# Shaping a nanobody around a lysine on a helix

A lysine projects from a helix of the target, offering a binder both a long hydrocarbon stem to lean on and a positive tip to pair with. The target is a nascent polypeptide-associated complex subunit alpha-like UBA domain-containing protein from Burkholderiales, and the binder is a nanobody.

Target sequence: MISPAQPTGAKPLTIARTKTQKVKDALEVAGAELVLTNEVLQEALPDEAKEDALVSRALEQNLEVESKVQQAADELTAVTKLLKAEEAHTEKLEKVIEGLVEANKK

Starting nanobody: QVQLQESGGGLVQAGGSLRLSCAASGSIFRIVAMDWDRQAPGKQRELVATITKNGLTAYADSVKGRFTISRDNAKNTVYLQMNSLKPEDTAVYYCNAEANERPFIYYEYWGQGTQVTVSS

The predicted pose of the binder on its target:
Amino acid sequence: MISPAQPTGAKPLTIARTKTQKVKDALEVAGAELVLTNEVLQEALPDEAKEDALVSRALEQNLEVESKVQQAADELTAVTKLLKAEEAHTEKLEKVIEGLVEANKK
Amino acid sequence: QVQLQESGGGLVQAGGSLRLSCAASGSIFRIVAMDWDRQAPGKQRELVATITKNGLTAYADSVKGRFTISRDNAKNTVYLQMNSLKPEDTAVYYCNAEANERPFIYYEYWGQGTQVTVSS
Repeated sequence: MISPAQPTGAKPLTIARTKTQKVKDALEVAGAELVLTNEVLQEALPDEAKEDALVSRALEQNLEVESKVQQAADELTAVTKLLKAEEAHTEKLEKVIEGLVEANKK
Repeated sequence: QVQLQESGGGLVQAGGSLRLSCAASGSIFRIVAMDWDRQAPGKQRELVATITKNGLTAYADSVKGRFTISRDNAKNTVYLQMNSLKPEDTAVYYCNAEANERPFIYYEYWGQGTQVTVSS
């Protein structure tokens, strides 16, 4: 009897889910570091420095970057969840097909 | 800390309908996705339906056309309308959320589950 199907090379859905998860994880780390950096800058900079036009614009841009990174992380979290659902569905179908192939060999 | 509370389960005859609710509460920064999973006795837990913050949905093939997931963002509540119920739908239904309590830190939260029993 042939043993149950072994995982063959990475499937396109598994590759997509894994790559999406890696990017999500990286954005979460980068985002947490950006939050901390922005908090430190707000706390540590003197009020006079924050009034400088270039410093003020840089602070605003950093907060905009934080917001964009948060939005990207949310979208990747949603995409990862959908990809996991499709991956599980495909795995179920493959196991059914494999079982029929195995029964046919008897 | 986010807390999930399911309700709406019970006993129903085959062909009947039930509506499950899952309310999220606690220290919620944002909820990105919520879903319903189910686990029948002796079976592995399986995804039933998911809905994202933006309203994108996905369903298990076994429930497509019969179940509808929806969300009330103002109440942080997700619903599962279950129509044309079959005995095979008998399971404990769990609410799940992917959410933050703080920016960028995502956790997965689970409710305690609600029993759905479909008699033939």

Every structure and binding outcome here comes from computation rather than experiment. Numbering is sequential along each chain and follows no antibody scheme.

That lysine, Lys81, initially meets the binder's Ala33, Asp35, Asn96 and Glu98. In the binder's CDR3 loop, Phe104 covers a largely nonpolar target patch including Gly31, Val35, Val69 and Ala73, while Tyr106 hydrogen bonds to target Gln70 and Asp74. Each step replaces binder residues in the incumbent, the best design so far.

## Step 1: Arg30 to Val, Asp35 to Glu, Asn54 to Ser, Glu98 to Phe

These replacements are predicted to render the binder less sticky toward the target, so the starting design stays. Binder Arg30 and Glu98 give up the charges that pair with target Asp74 and Lys81, respectively. That may matter, but the variant has no reliable pose to inspect.

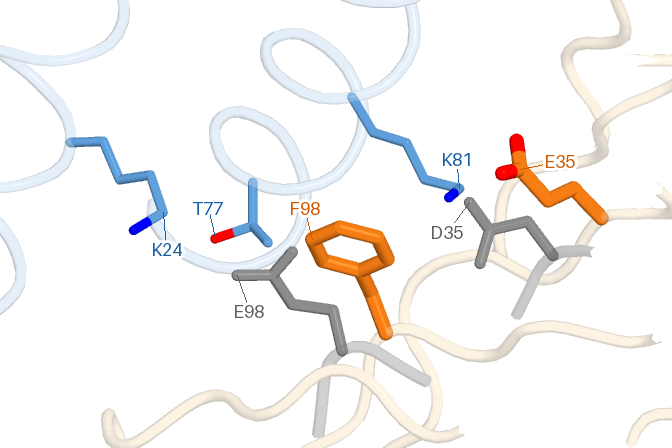
Glu98 to Phe and Asp35 to Glu near target Lys24, Thr77 and Lys81, with old side chains gray, new ones orange and target residues blue. The close-ups each come from a single predicted structure, whose polar contacts are dashed; some don't hold up in repeat predictions, and the text doesn't count them.

## Step 2: Ala33 to Gln, Lys53 to Arg

Set against the incumbent, this variant is predicted to bind tighter, and both replacements carry forward. Binder Gln33 reaches target Ala78 as well as Lys81, while Arg53, like the lysine before it, only grazes target Asp74.

Elsewhere, binder Glu108 gains a salt bridge to target Lys81 and binder Thr50 meets target Leu82, though some contacts disappear, including a salt bridge to target Lys92. Glutamine's longer reach plausibly helps, but neither replacement is tested alone.

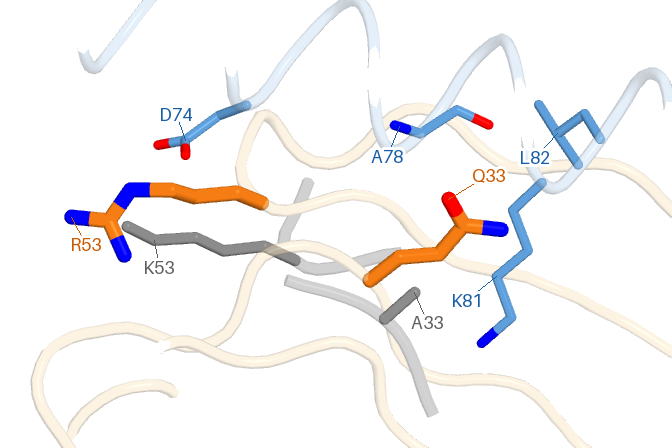
Ala33 to Gln and Lys53 to Arg near target Asp74, Ala78 and Lys81.

## Step 3: Asp35 to Pro, Pro103 to Leu, Phe104 to Lys, Tyr106 to Phe

As a variant of the incumbent, this is a far weaker predicted binder and is dropped. Its placement is uncertain, but lysine would bring charge to the target's nonpolar patch, phenylalanine lacks tyrosine's hydrogen-bonding hydroxyl, and proline cannot form a salt bridge with target Lys81.

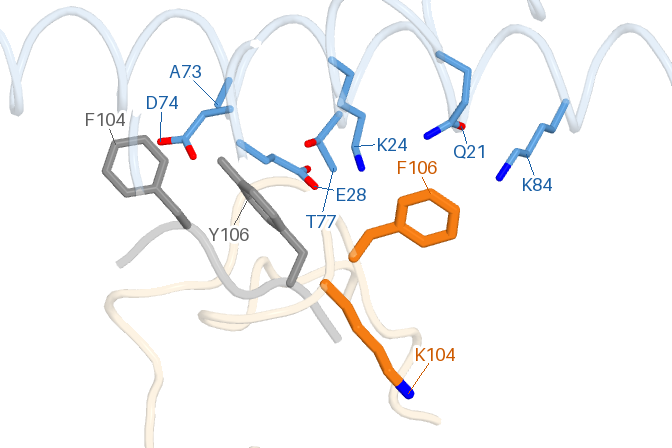
Phe104 to Lys and Tyr106 to Phe, overlaid on the earlier pose, with target Glu28, Ala73 and Asp74.

## Step 4: Asn100 to Tyr, Phe104 to His

Predicted affinity after these replacements is greatly reduced, and the incumbent stays. Binder Asn100 only brushes the target, whereas Phe104 packs extensively. The smaller, more polar histidine is therefore the likelier culprit, though no dependable structure confirms it.

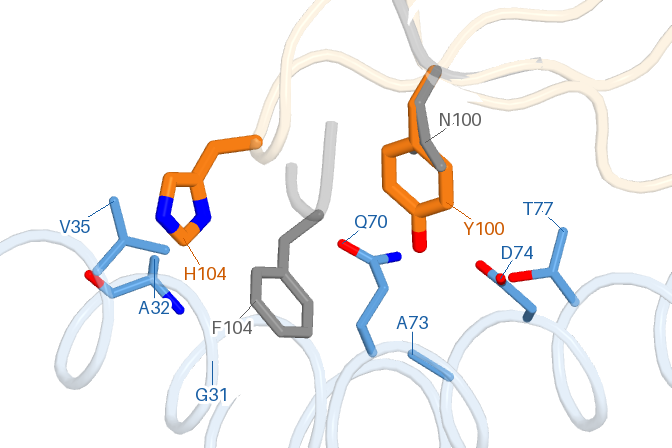
Phe104 to His and Asn100 to Tyr, overlaid on the earlier pose, with target Val35, Gln70 and Asp74.

## Step 5: Phe29 to Leu, Ala97 to Gly, Asn100 to Asp, Tyr106 to Thr

It seems from the prediction that this variant binds far less strongly, so it is discarded. No clear pose emerges. Threonine is probably too short to span target Glu28, Ala73, Asp74 and Thr77 as the tyrosine does, and the new aspartate may repel target Asp74.

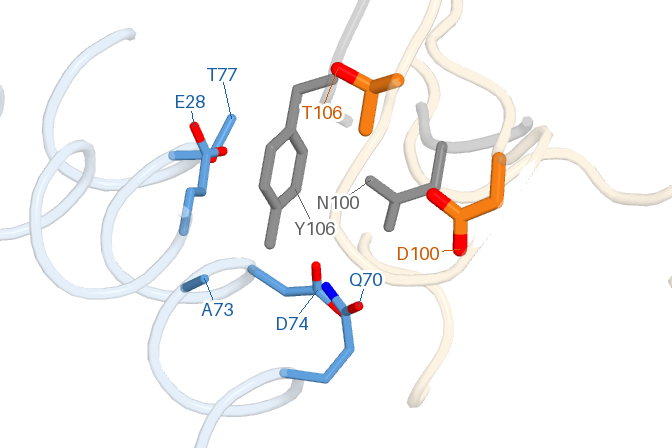
Tyr106 to Thr and Asn100 to Asp near target Glu28, Gln70 and Asp74.

## Step 6: Arg30 to Glu, Glu98 to Asn

This pair leaves the modelled binder less sticky and is not kept. Binder Arg30 forms a salt bridge with target Asp74, whereas Glu30 finds no lasting contact. Binder Asn98 still touches target Thr77 and hydrogen bonds to Lys81, and binder Arg53 now pairs with target Asp74. These gains apparently fall short, perhaps because an acid suits this acidic neighborhood poorly.

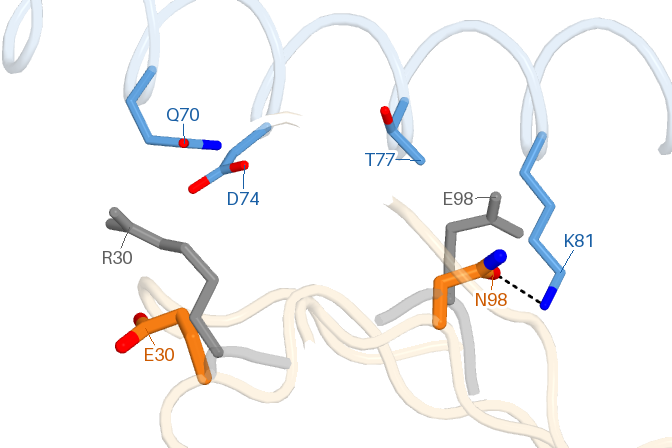
Glu98 to Asn and Arg30 to Glu near target Asp74, Thr77 and Lys81.

## Step 7: Tyr106 to Arg

Compared with the incumbent, which stays, this variant is predicted to bind far more weakly. It cannot be placed reliably, but a lone replacement shows that binder Tyr106 matters. Even a positive charge near target Glu28 and Asp74 seems no substitute for a residue that combines flat packing with hydrogen bonds.

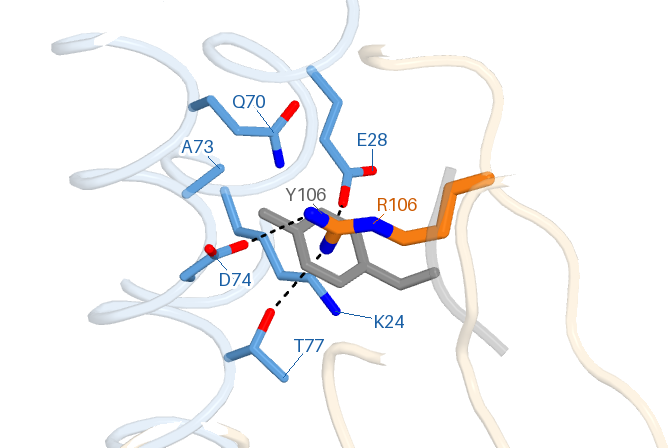
Tyr106 to Arg near target Glu28, Gln70, Ala73 and Asp74.

## Step 8: Val32 to Tyr, Asn54 to His, Glu98 to Tyr, Phe104 to Trp

This variant is a much weaker binder by prediction and is set aside. Every new side chain is larger, including the one replacing binder Val32 against target Asp74 and Thr77. Crowding is plausible, though the bound arrangement is unresolved.

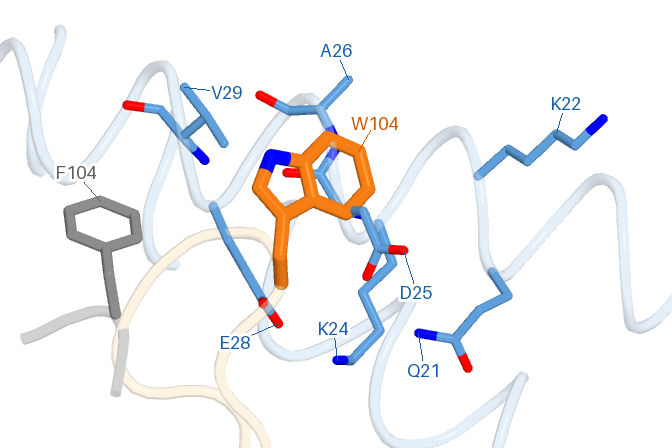
Phe104 to Trp, overlaid on the earlier pose, with target Lys24, Asp25 and Glu28.

## Step 9: Phe104 to Tyr, Glu108 to Lys

Computed affinity falls steeply, leaving the incumbent in place. Without a trustworthy pose, two explanations remain open: tyrosine adds a hydroxyl at the target's nonpolar patch, and lysine turns a salt bridge with target Lys81 into possible repulsion.

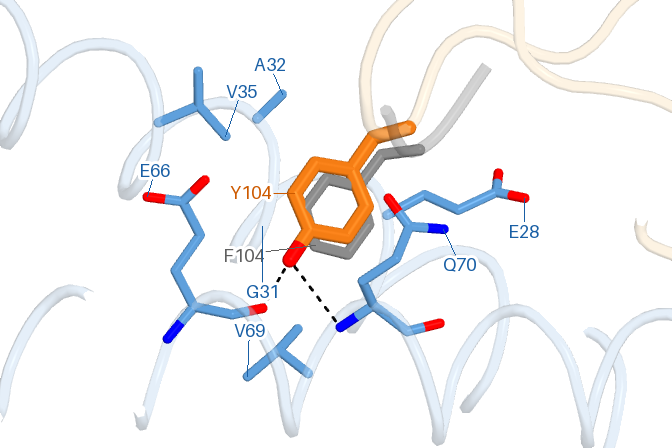
Phe104 to Tyr near target Gly31, Val35 and Val69.

## Step 10: Pro103 to Lys

The modelled variant appears to bind about as strongly as the incumbent, which is retained. The proline skims target Val35 and Gln70, while lysine rests on Val35 and forms a salt bridge with target Glu66. Binder Arg30 meanwhile loses its packing against target Gln70. A new salt bridge need not bring a net gain, possibly because both charges must shed water.

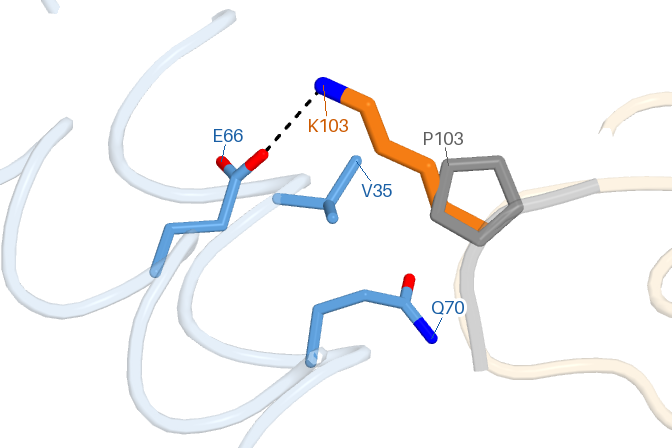
Pro103 to Lys near target Val35, Glu66 and Gln70.

## Step 11: Phe104 to Trp, Glu108 to Gly

Together these are expected to make the binder far less sticky, and neither is kept. Tryptophan may be too bulky for the phenylalanine's seat, and glycine cannot pair with target Lys81. No convincing pose is available to distinguish the effects.

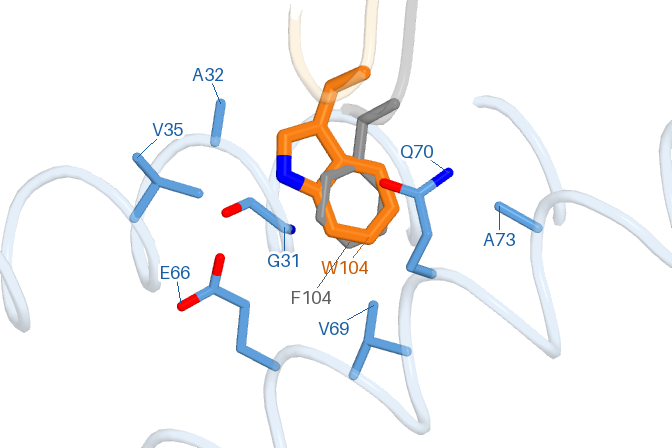
Phe104 to Trp near target Gly31, Val35, Val69 and Ala73.

## Step 12: Val32 to Met, Asn54 to His, Asn96 to Tyr, Ala97 to Glu

Against the incumbent, predicted binding is far weaker, so the variant is dropped. The outgoing asparagines hydrogen bond to target Glu75 and Lys81, and larger rings may disrupt that geometry. The new contacts are unknown, but keeping binder Phe104 and Tyr106 is evidently not enough.

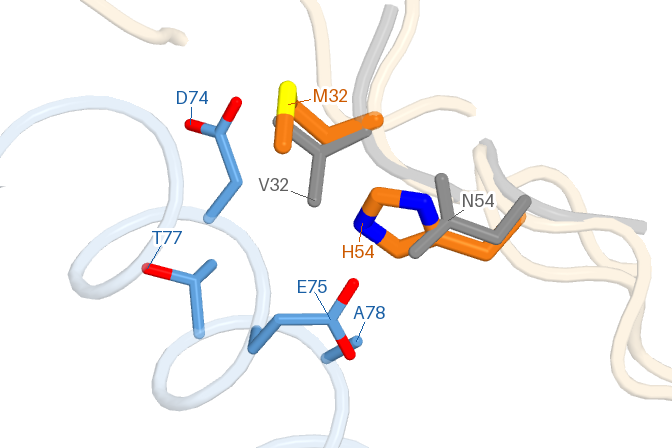
Val32 to Met and Asn54 to His, overlaid on the earlier pose, with target Asp74, Glu75 and Thr77.

## Step 13: Thr52 to Arg, Pro103 to Thr, Phe104 to Ile, Tyr106 to Gln

This version is a far weaker predicted binder, and the incumbent stands. The rings lying against target Ala73 and its neighbors are both removed, which probably costs packing, although the variant's position is too uncertain to check.

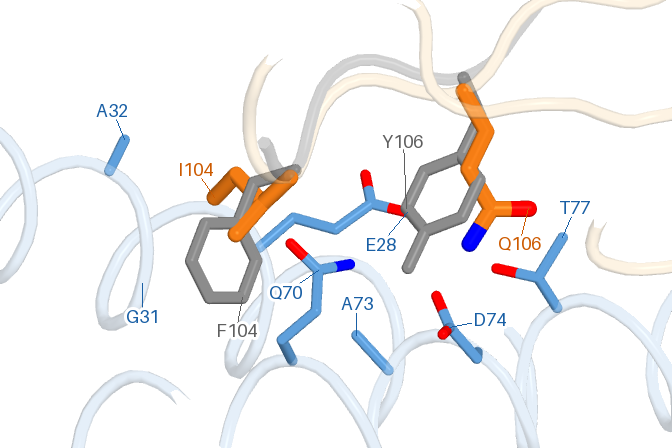
Phe104 to Ile and Tyr106 to Gln, overlaid on the earlier pose, with target Gln70, Ala73 and Asp74.

## Step 14: Asn100 to Arg

Predicted affinity improves, and this replacement carries forward. Where asparagine hardly reaches target Gln70 and Asp74, arginine lies against both and forms a salt bridge with Asp74. Its length and charge appear to outweigh some lost packing by binder Arg30, Gln33 and Phe104.

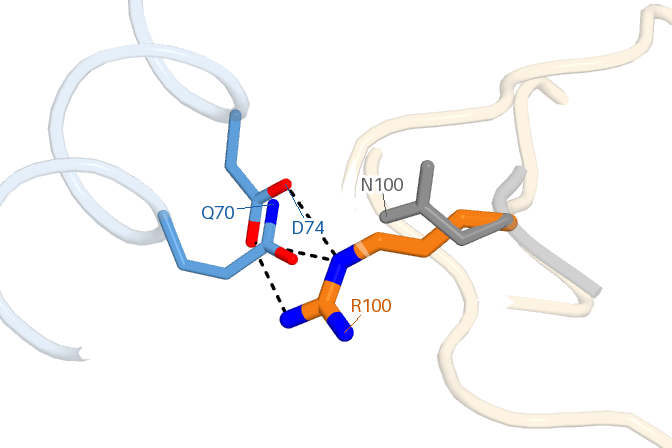
Asn100 to Arg near target Gln70 and Asp74.

## Step 15: Arg30 to Lys, Gln33 to Trp, Thr50 to Glu, Phe104 to Ser

The prediction suggests that this variant binds much less strongly, and it is discarded. With no settled pose, the causes are inferred: serine would leave the target's nonpolar patch uncovered, glutamate would put charge beside target Leu82, and tryptophan might crowd target Ala78.

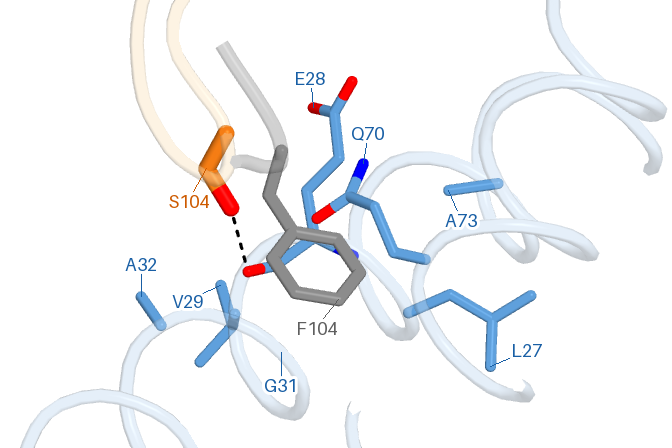
Phe104 to Ser near target Gly31, Gln70 and Ala73.

## Step 16: Arg53 to Ser, Glu98 to Val, Glu101 to Val, Ile105 to Val

These replacements render the modelled binder stickier, and all carry forward. Binder Glu98 rests on target Thr77, whereas Val98 leans on target Lys81, which binder Gln33 also touches again. Binder Ser53 grazes target Glu75, and positions 101 and 105 make no consistent contact before or after.

Valine may suit the lysine's hydrocarbon stem, and shedding glutamates may ease the approach to an acidic surface, but no replacement can take sole credit.

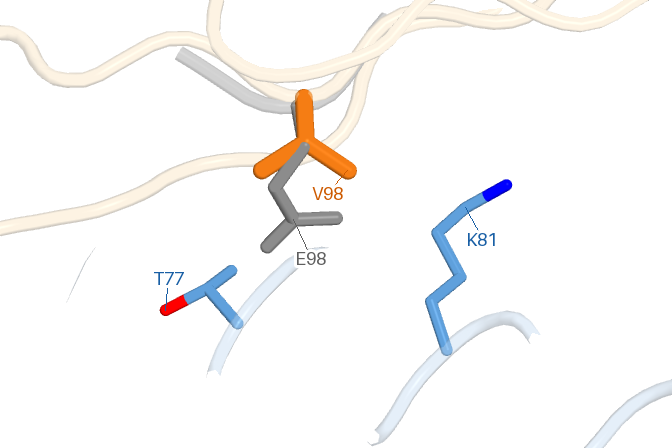
Glu98 to Val near target Thr77 and Lys81.

## Step 17: Ile28 to Thr

Variant and incumbent are predicted to bind about equally, so isoleucine stays. Neither side chain holds a contact with the target. Binder Leu47 slips off target Ala85 at little apparent cost.

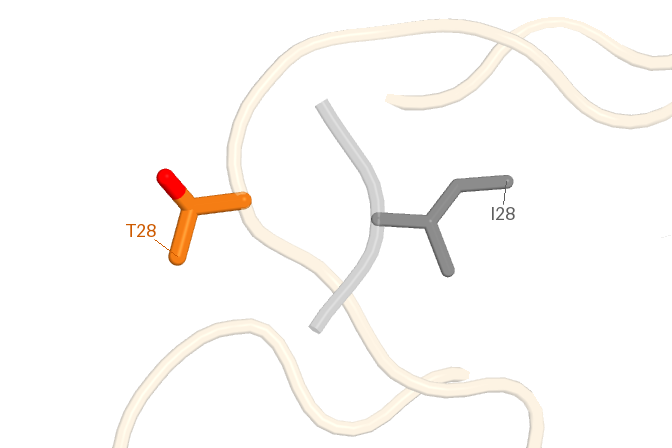
Ile28 to Thr, with no target residue close enough to draw.

## Step 18: Gln33 to Tyr

As a variant of the incumbent, this is a weaker predicted binder, so glutamine stays. Tyrosine keeps the contacts with target Ala78 and Lys81 and adds Thr77, but binder Val98 loses its hold on target Lys81. The ring may gain its place at a neighbor's expense.

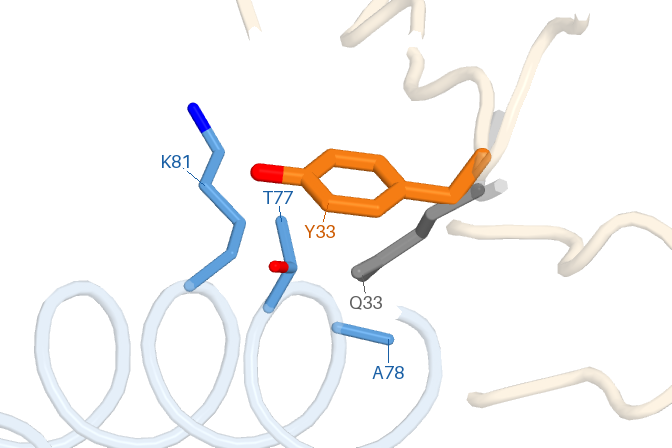
Gln33 to Tyr near target Thr77, Ala78 and Lys81.

## The resulting design

The best design comes from step 16 and carries Ala33 to Gln, Lys53 to Ser, Glu98 to Val, Asn100 to Arg, Glu101 to Val and Ile105 to Val. It is predicted to bind far better than the start, with moderate confidence in the modelled interface.

Final nanobody: QVQLQESGGGLVQAGGSLRLSCAASGSIFRIVQMDWDRQAPGKQRELVATITSNGLTAYADSVKGRFTISRDNAKNTVYLQMNSLKPEDTAVYYCNAVARVRPFVYYEYWGQGTQVTVSS

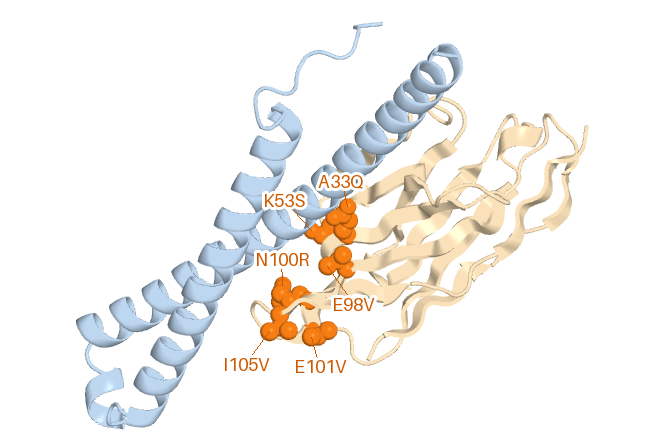
The whole final complex, with the target pale blue, the binder pale orange and side chains that differ from the start as orange spheres.

## What this target wants

The predictions favor two aromatic anchors on the binder: phenylalanine at 104 for the nonpolar patch, and tyrosine at 106 for packing and hydrogen bonds around target Gln70 and Asp74. Every variant altering either fares far worse, although only Tyr106 is replaced alone.

They also favor a long, positive arginine at binder position 100 to reach target Asp74. Around target Lys81, the preferred binder combines an acidic Asp35 and a hydrogen-bonding Asn96 with modestly sized Gln33 and Val98 for packing. Bulky rings around that lysine and new acids near target Asp74 look best avoided, since both accompany weaker predicted binding.